The target was a type II toxin-antitoxin system HicA family toxin from a Chloroflexota bacterium.

Target sequence: MPRRPRVTGRKVAKVLEKAGFILSRTRGSHHIYRHPESGRRVTVPVHRGRIIPPGTLANILRQAGLNWEDFEGLL

Starting nanobody, numbered sequentially along the chain: QVQLVESGGGSVQAGGSLRLSCAASGNTSSIAAVGWFRQAPGKEREGVAALRTDPPLTYYADSVKGRFTVSLDNAKNTVYLQMNSLKPEDTALYYCAATDNPEGSSRLRPEGYSYWGQGTQVTVSA

Predicted structure:
């Protein structure tokens, strides 16, 4: 089983929402999410049908404070 | 260094409820996650429920979903496990565990946790 799932920005956004993040601002294709309790901010590039590059996904998870097991559990 | 003390165990009839407490002391601001584990005689220790502190997330074993709830009281540095609709198969020694490593926590796996309490016994009679 791959440890780095291939997901779209929309799927990542849904994971962030399950983790308590809310959409704060949109700048073009970049959706900015914030967690109201922790103050964390995460930027997600959202393009229809486009898979987020692995390095970008890793950065998103770091900004969100989620490890890969957390992410997989919320998919 | 973090110290954990469990309390709230006891005996209850099937269908009953108990609330376990895990009081944390020491360097509690470093805690990234707290988990509840249990071990019945002759069985391996298994994860029951866990809570991450930032962002706040909860996890449950399938066997307890809908019956158990983990929660945190920051003012008291205490994590609770509310156990409802208890069954005889929930009988076990229950442990609280914590980790200060947000990247290394393995939700419901004991190897992700560095600090452990001594346990509190829960006995559910038919």
């Amino acid at each position: 089983m791959p440890r780095r799932p291939r997901v779209t920005g929309r799927k990542v956004a849904k994971v962030l929402e399950k983790a308590g993040f809310i959409l704060s601002r949109t700048r073009g294709s970049h959706h900015i999410y914030r967690h109201p309790e922790s103050g964390r901010r995460v930027t997600v590039p959202v393009h229809r049908g486009r898979i987020i590059p692995p390095g970008t996904l890793a950065n998103i998870l770091r900004q969100a404070g989620l490890n890969w097991e957390d992410f997989e559990g919320l998919l | 260094q973090v110290q954990l003390v469990e309390s709230g165990g006891g005996s209850v009839q099937a269908g009953g409820s108990l609330r376990l407490s895990c009081a944390a002391s020491g360097n509690t601001s470093s805690i990234a996650a707290v988990g509840w584990f249990r071990q019945a005689p002759g069985k391996e220790r298994e994860g029951v429920a866990a809570l991450r502190t930032d962002p706040p997330l909860t996890y449950y074993a399938d066997s307890v979903k809908g019956r158990f709830t983990v929660s945190l009281d920051n003012a008291k540095n205490t994590v609770y496990l509310q156990m409802n609709s208890l069954k005889p198969e929930d009988t076990a020694l229950y442990y609280c565990a914590a980790t200060d490593n947000p990247e290394g926590s393995s939700r419901l796996r004991p190897e992700g946790y560095s600090y452990w309490g001594q346990g509190t016994q829960v006995t559910v009679s038919a």

All structures and binding outcomes here came from computation, and none was measured.

## Mutant 1: Arg52Asn and Arg109Lys

The binder's Arg52, in CDR2, hydrogen-bonded to the backbone of target Gly65 and formed a salt bridge with target Asp70. Arg109, in CDR3, only grazed target Glu69. If both mutations were made, the prediction ran, binding would probably be compromised. The mutant could not be placed with confidence. Short, neutral asparagine may have suited the site poorly, but the two effects could not be separated.

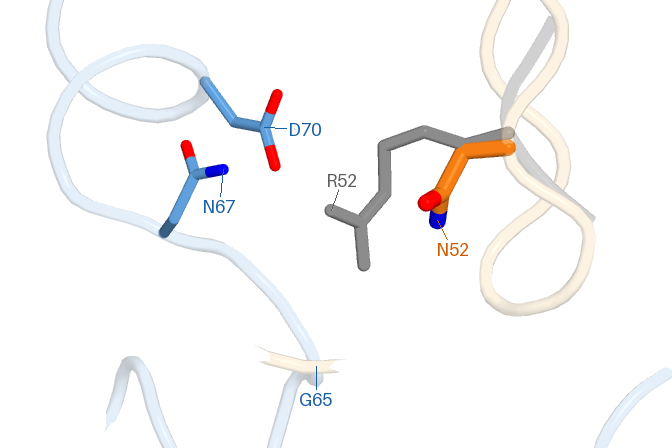
Arg52Asn near target Gly65, Asn67 and Asp70, with the old side chain gray, the new one orange and target residues blue. The close-ups each come from a single predicted structure, whose polar contacts are dashed; the discussion ignores those that don't recur across predictions.

## Mutant 2: Leu57Tyr

Leu57, in the binder's CDR2, rested against Ala19 on a target helix. As I read the prediction, tyrosine was a loss for binding. No reliable pose emerged. Its broad, rigid ring may have been too much for a spot that fitted leucine.

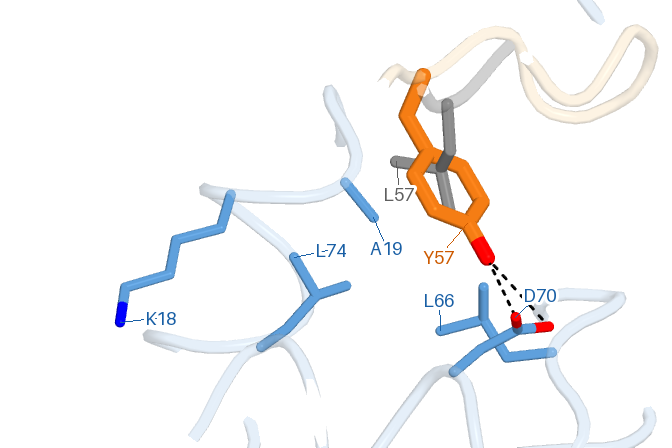
Leu57Tyr with target Lys18, Ala19, Leu66, Asp70 and Leu74.

## Mutant 3: Arg52Pro and Ser106Tyr

The binder's Arg52 held target Gly65 and Asp70, while Ser106, in CDR3, brushed target Glu69. The double mutant was predicted to underperform the best design so far, and its placement was uncertain. Proline cannot donate a hydrogen bond and constrains the backbone, making it a plausible cause, though neither mutation was isolated.

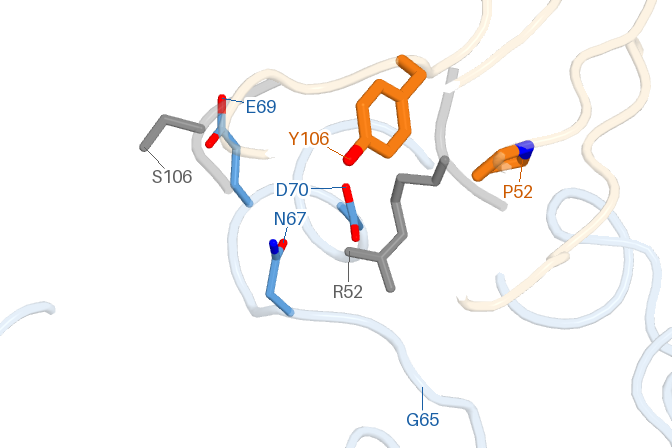
Arg52Pro and Ser106Tyr beside target Gly65, Asn67, Glu69 and Asp70.

## Mutant 4: Ser106Pro

The binder's Ser106 had only a marginal contact with target Glu69. With proline there, binding was expected to be essentially untouched. Pro106 made no lasting contact, but the binder's Arg107 gained salt bridges with target Glu69 and Asp70, and its Arg109 gained one with Glu69. These brought no net benefit, perhaps because exposed charges pair almost as well with water. The starting design was kept.

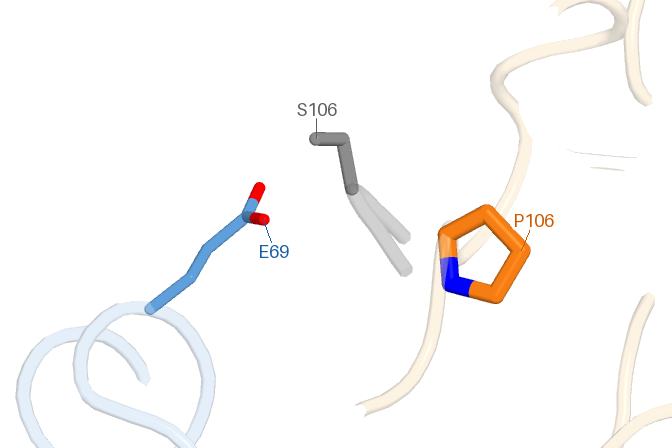
Ser106Pro next to target Glu69.

## Mutant 5: Ser106Thr

Threonine retained the hydroxyl of the binder's Ser106, at the fringe of target Glu69, and added a methyl group. I read this as a non-event for predicted binding. Thr106 skimmed target Asp70, and the binder's Arg109 gained a salt bridge with target Glu69. One faint contact had replaced another at 106, and the mutation was not kept.

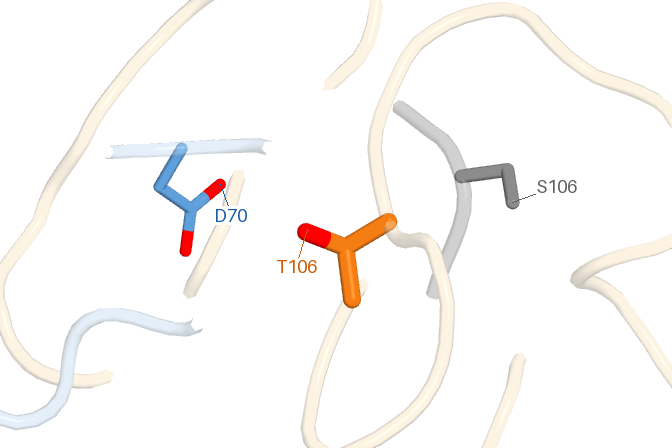
Ser106Thr near target Asp70, with the old binder laid onto the new pose.

## Mutant 6: Pro56Arg

Pro56, in the binder's CDR2, lay against His35 on a target strand. The nanobody carrying arginine fell short of the best design so far in predicted binding. It had no dependable pose. This version of the interface may have relied on the proline's packing or on the stiffness it gave the loop.

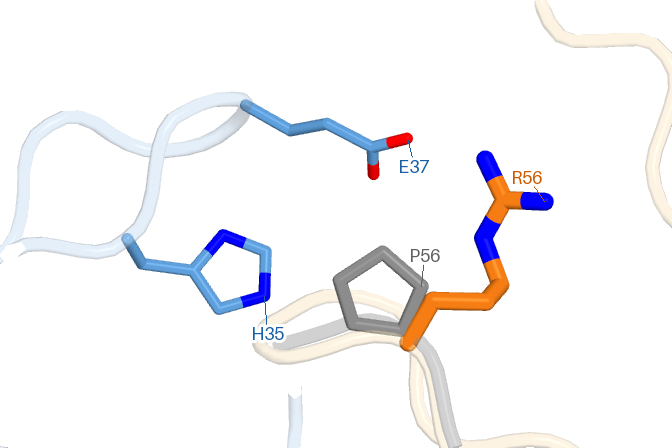
Pro56Arg beside target His35 and Glu37.

## Mutant 7: Pro55Thr

The binder's Pro55, also in CDR2, nestled among target Phe21, His35, Gly65 and Leu66. Substituting threonine was expected to compromise binding. The complex could not be modelled convincingly. A compact, nonpolar ring probably suited this largely hydrophobic patch better than a branched side chain with a hydroxyl.

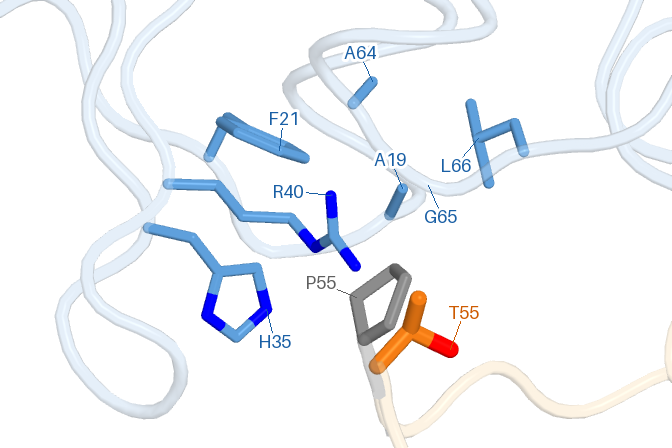
Pro55Thr among target Ala19, Phe21, His35, Arg40, Ala64, Gly65 and Leu66.

## Mutant 8: Pro55Ala and Ser106Gly

Both mutations shrank binder side chains: Pro55 on the target's Phe21 and Leu66 patch, and Ser106 at the edge of target Glu69. I counted the pair as a predicted loss for binding. No pose was trustworthy. Alanine would cover less of the patch and both changes could loosen their loops, but their shares remained unknown.

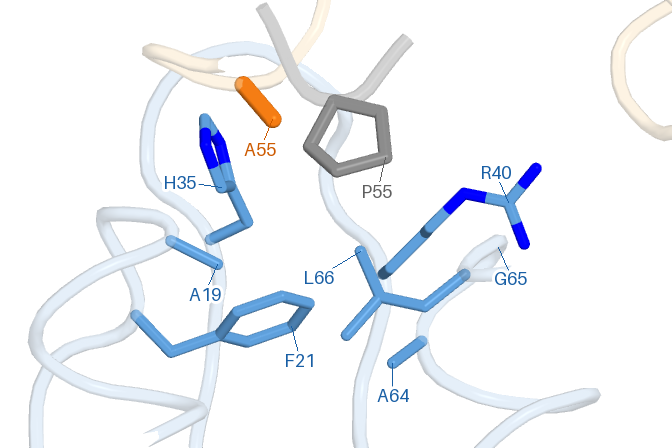
Pro55Ala with target Ala19, Phe21, His35, Arg40, Ala64, Gly65 and Leu66.

## Mutant 9: Leu57Gln and Pro102Ile

The binder's Leu57 contacted target Ala19, whereas Pro102, in CDR3, had no consistent partner. This mutant trailed the best design so far in computed binding, and its position on the target was unresolved. Like tyrosine, glutamine brought a polar group to a nonpolar contact, although losing Pro102 could also have reshaped CDR3.

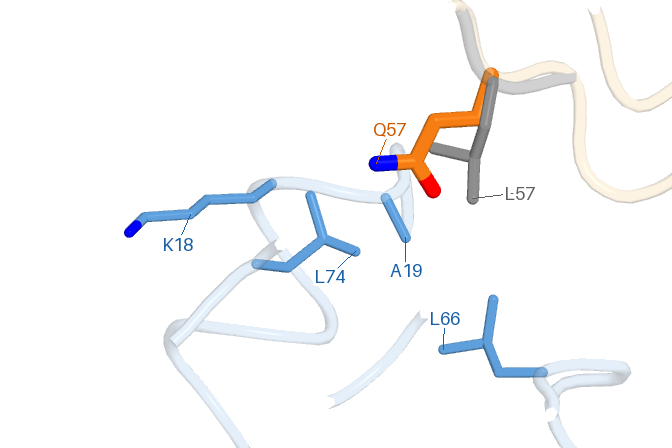
Leu57Gln near target Lys18, Ala19, Leu66 and Leu74, with the mutant laid onto the earlier design's pose.

## Mutant 10: Pro56Thr and Glu103Tyr

The binder's Pro56 leaned on target His35, and Glu103, in CDR3, just reached target Asn67. With both replaced, predicted binding suffered. There was no credible pose to inspect. Removing Pro56 had already been costly in this background, but a contribution from Tyr103 could not be excluded.

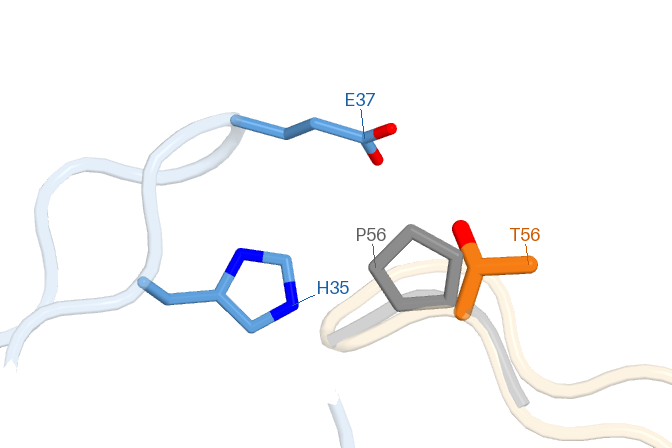
Pro56Thr beside target His35 and Glu37.

## Mutant 11: Arg52Leu

Leucine removed the charge with which the binder's Arg52 engaged target Asp70, along with its hydrogen bond to target Gly65. In my reading, this was a gain for predicted binding, and the mutant became the best design so far.

Leu52 only lightly touched target Gly65, Leu66 and Asp70, so its own contacts did not explain the result. Elsewhere, the binder's Asp54 gained a hydrogen bond to target Ser38 and packing against target Arg40, and the backbone of its Arg107 bonded to target Glu69. Its Pro55 lost contact with target His35. Removing arginine's bulky tip may have let both loops settle differently.

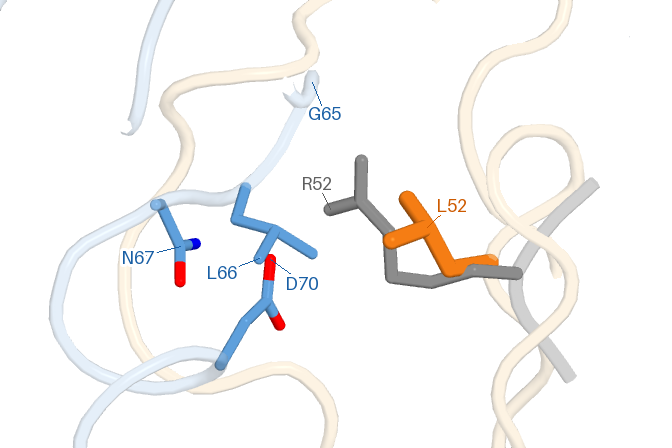
Arg52Leu facing target Gly65, Leu66, Asn67 and Asp70.

## Mutant 12: Pro55Asn and Ser106Asn

In the Leu52 design, the binder's Pro55 sat on target Phe21, Gly65 and Leu66, and Ser106 now hydrogen-bonded to target Glu69. The mutant with two asparagines was predicted to bind far worse than the best design so far. It could not be docked reliably. An amide on the hydrophobic patch and a disturbed bond to Glu69 were both plausible causes.

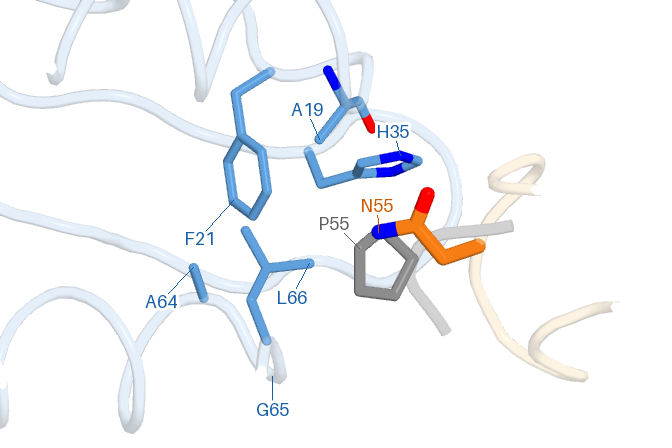
Pro55Asn among target Ala19, Phe21, His35, Ala64, Gly65 and Leu66, with the mutant laid onto the earlier design's pose.

## Mutant 13: Ser106Pro

Proline was tried again at binder position 106, this time replacing a serine bonded to target Glu69. The change was expected to compromise binding severely. No well-defined pose remained. Proline had been tolerated when Ser106 contributed little, but here it removed a hydrogen bond and may have bent a loop that had become more closely engaged.

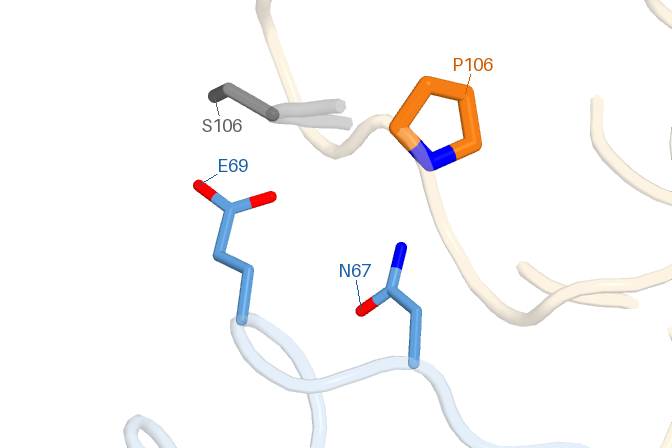
Ser106Pro near target Asn67 and Glu69, with the mutant laid onto the earlier design's pose.

## Mutant 14: Glu103Trp

The binder's Glu103 made glancing contact with target Arg62 and Asn67. To my eye, tryptophan made no real difference to predicted binding. Its ring spread over target Arg62, Gly65, Leu66 and Asn67, at a helix end and the following loop, while the backbone of the binder's Ser105 lost a hydrogen bond to Asn67. These changes may have cancelled out. The Leu52 design stayed in place.

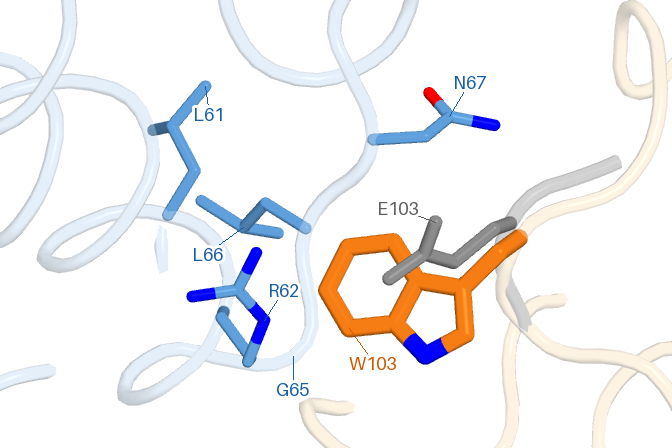
Glu103Trp against target Leu61, Arg62, Gly65, Leu66 and Asn67.

## Mutant 15: Leu52Ile and Ser106Phe

The binder's Leu52 skirted target Gly65, Leu66 and Asp70, and Ser106 bonded to target Glu69. The double mutant lagged far behind the best design so far in modelled binding. Its pose was too uncertain to interpret. Phenylalanine offered no hydroxyl to the acidic surface, and isoleucine's branch near the backbone may have fitted badly; either could have been responsible.

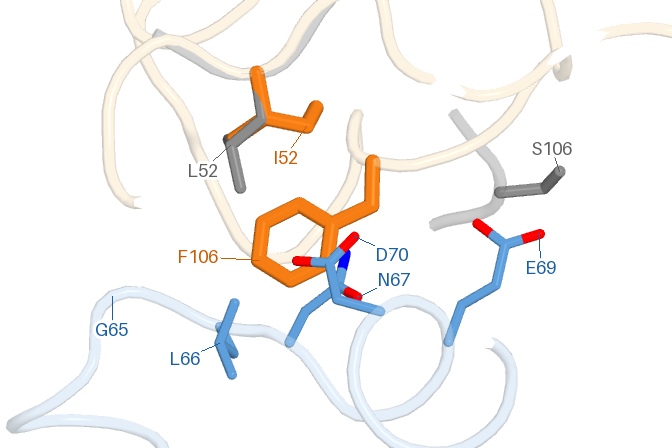
Ser106Phe and Leu52Ile by target Gly65, Leu66, Asn67, Glu69 and Asp70, with the mutant laid onto the earlier design's pose.

## Mutant 16: Leu52Lys and Glu103Trp

Both binder residues had only light contacts: Leu52 with target Gly65, Leu66 and Asp70, and Glu103 with target Arg62 and Asn67. Making both mutations was predicted to improve binding, and the pair was carried forward.

Lys52 hydrogen-bonded to the backbone of target Gly65 and lay along Leu66 and Asp70, while Trp103 covered the same residues as before. The binder's Pro55 regained target His35, and the backbone of its Ser106 bonded to target Glu69. Since tryptophan alone had been neutral, lysine probably made the difference, possibly in concert with it. Lysine restored the hydrogen bond with a slimmer tip than arginine's.

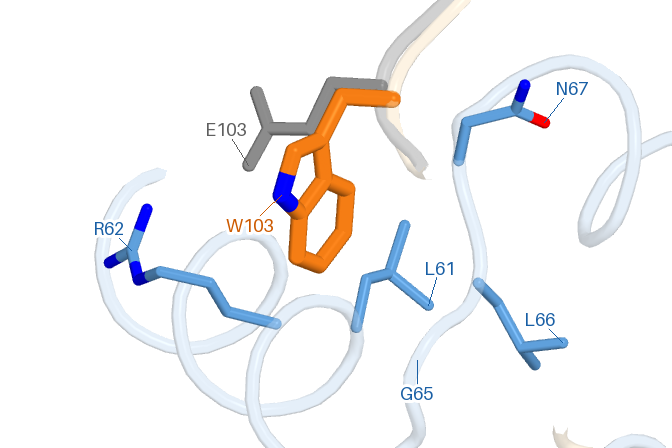
Glu103Trp alongside target Leu61, Arg62, Gly65, Leu66 and Asn67.

## Mutant 17: Pro56Asn and Ser106Tyr

By now the binder's Pro56 only brushed target His35 and Glu37, while Ser106 bonded to target Glu69 through both backbone and side chain. I took the pair as a gain for computed binding, and it became the best design so far.

Asn56 had no stable contact, but Tyr106 packed against target Asp70 and hydrogen-bonded to it. In the binder, Lys52 gained a salt bridge with Asp70, Ser105 bonded to Glu69, and Arg107 bonded to the Glu69 backbone while losing its salt bridge with Asp70. Pro55 again left target His35. Tyrosine's ring and hydroxyl appeared to suit the acidic helix, although neither mutation was tested alone.

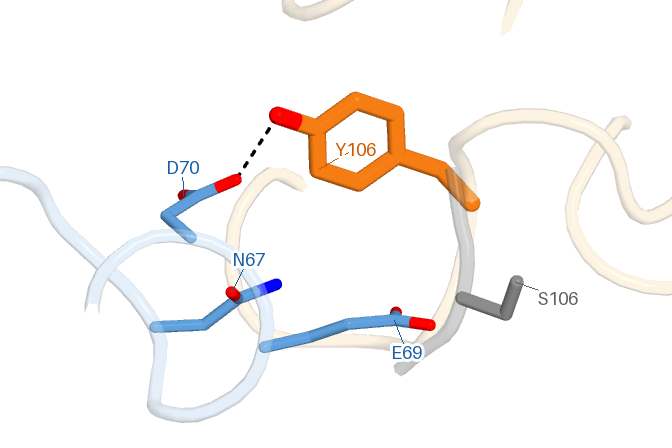
Ser106Tyr with target Asn67, Glu69 and Asp70.

## Mutant 18: Asn56Arg

The binder's Asn56 had no regular partner on the target. The nanobody carrying arginine outperformed the best design so far in predicted binding, and the mutation was kept. Arg56 only grazed Glu37 in a target loop, so loose charge attraction was a possible reason that the contacts did not establish. Arginine had been unfavorable here in the starting design, where it displaced a proline packed against target His35.

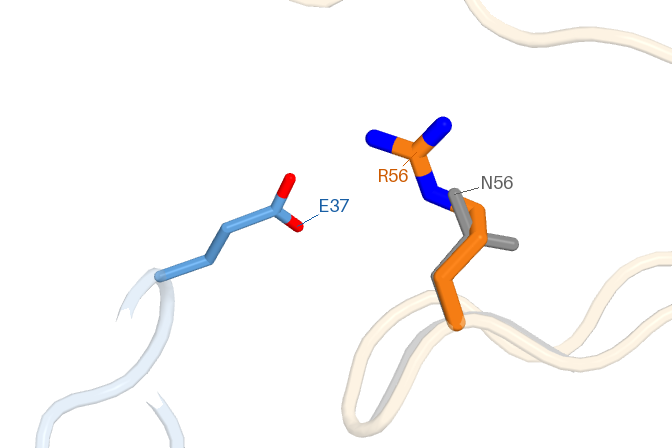
Asn56Arg near target Glu37.

## The resulting design and the target's preferences

Mutant 18 was the best overall, carrying Arg52Lys, Pro56Arg, Glu103Trp and Ser106Tyr relative to the start. Its predicted binding was far better than the starting design's, with moderate confidence in the interface.

Final sequence: QVQLVESGGGSVQAGGSLRLSCAASGNTSSIAAVGWFRQAPGKEREGVAALKTDPRLTYYADSVKGRFTVSLDNAKNTVYLQMNSLKPEDTALYYCAATDNPWGSYRLRPEGYSYWGQGTQVTVSA

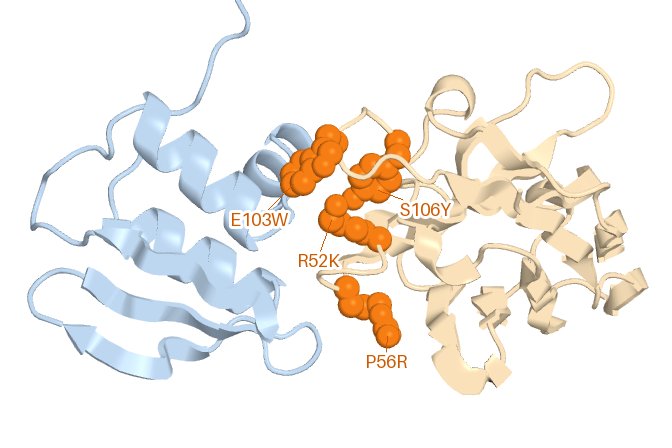
The whole final complex, with the target pale blue, the binder pale orange and side chains that differ from the start as orange spheres.

The predictions favored compact, nonpolar binder residues on the target's hydrophobic surface: Pro55 against Phe21, Gly65 and Leu66, and Leu57 against Ala19 and Leu74. Beside them, the binder's Asp54 supplied a negative charge for target Arg40 and a hydrogen bond to Ser38. Trp103 covered target Arg62 and the Gly65 to Asn67 loop, though it gave no gain alone.

The target's acidic helix favored positive charges and hydrogen-bond donors. The binder's Lys52, Tyr59 and Tyr106 converged on Asp70, with Lys52 also holding the Gly65 backbone, while Ser105, Arg107 and Arg109 engaged Glu69.

The predictions argued against replacing Pro55 or Leu57, and against mutants with asparagine, proline or isoleucine at 52, although those three always came with a second mutation. Positions 56 and 106 depended on context: arginine at 56 was favored only once the surrounding interface had changed, and proline at 106 was to be avoided once that position hydrogen-bonded to the target.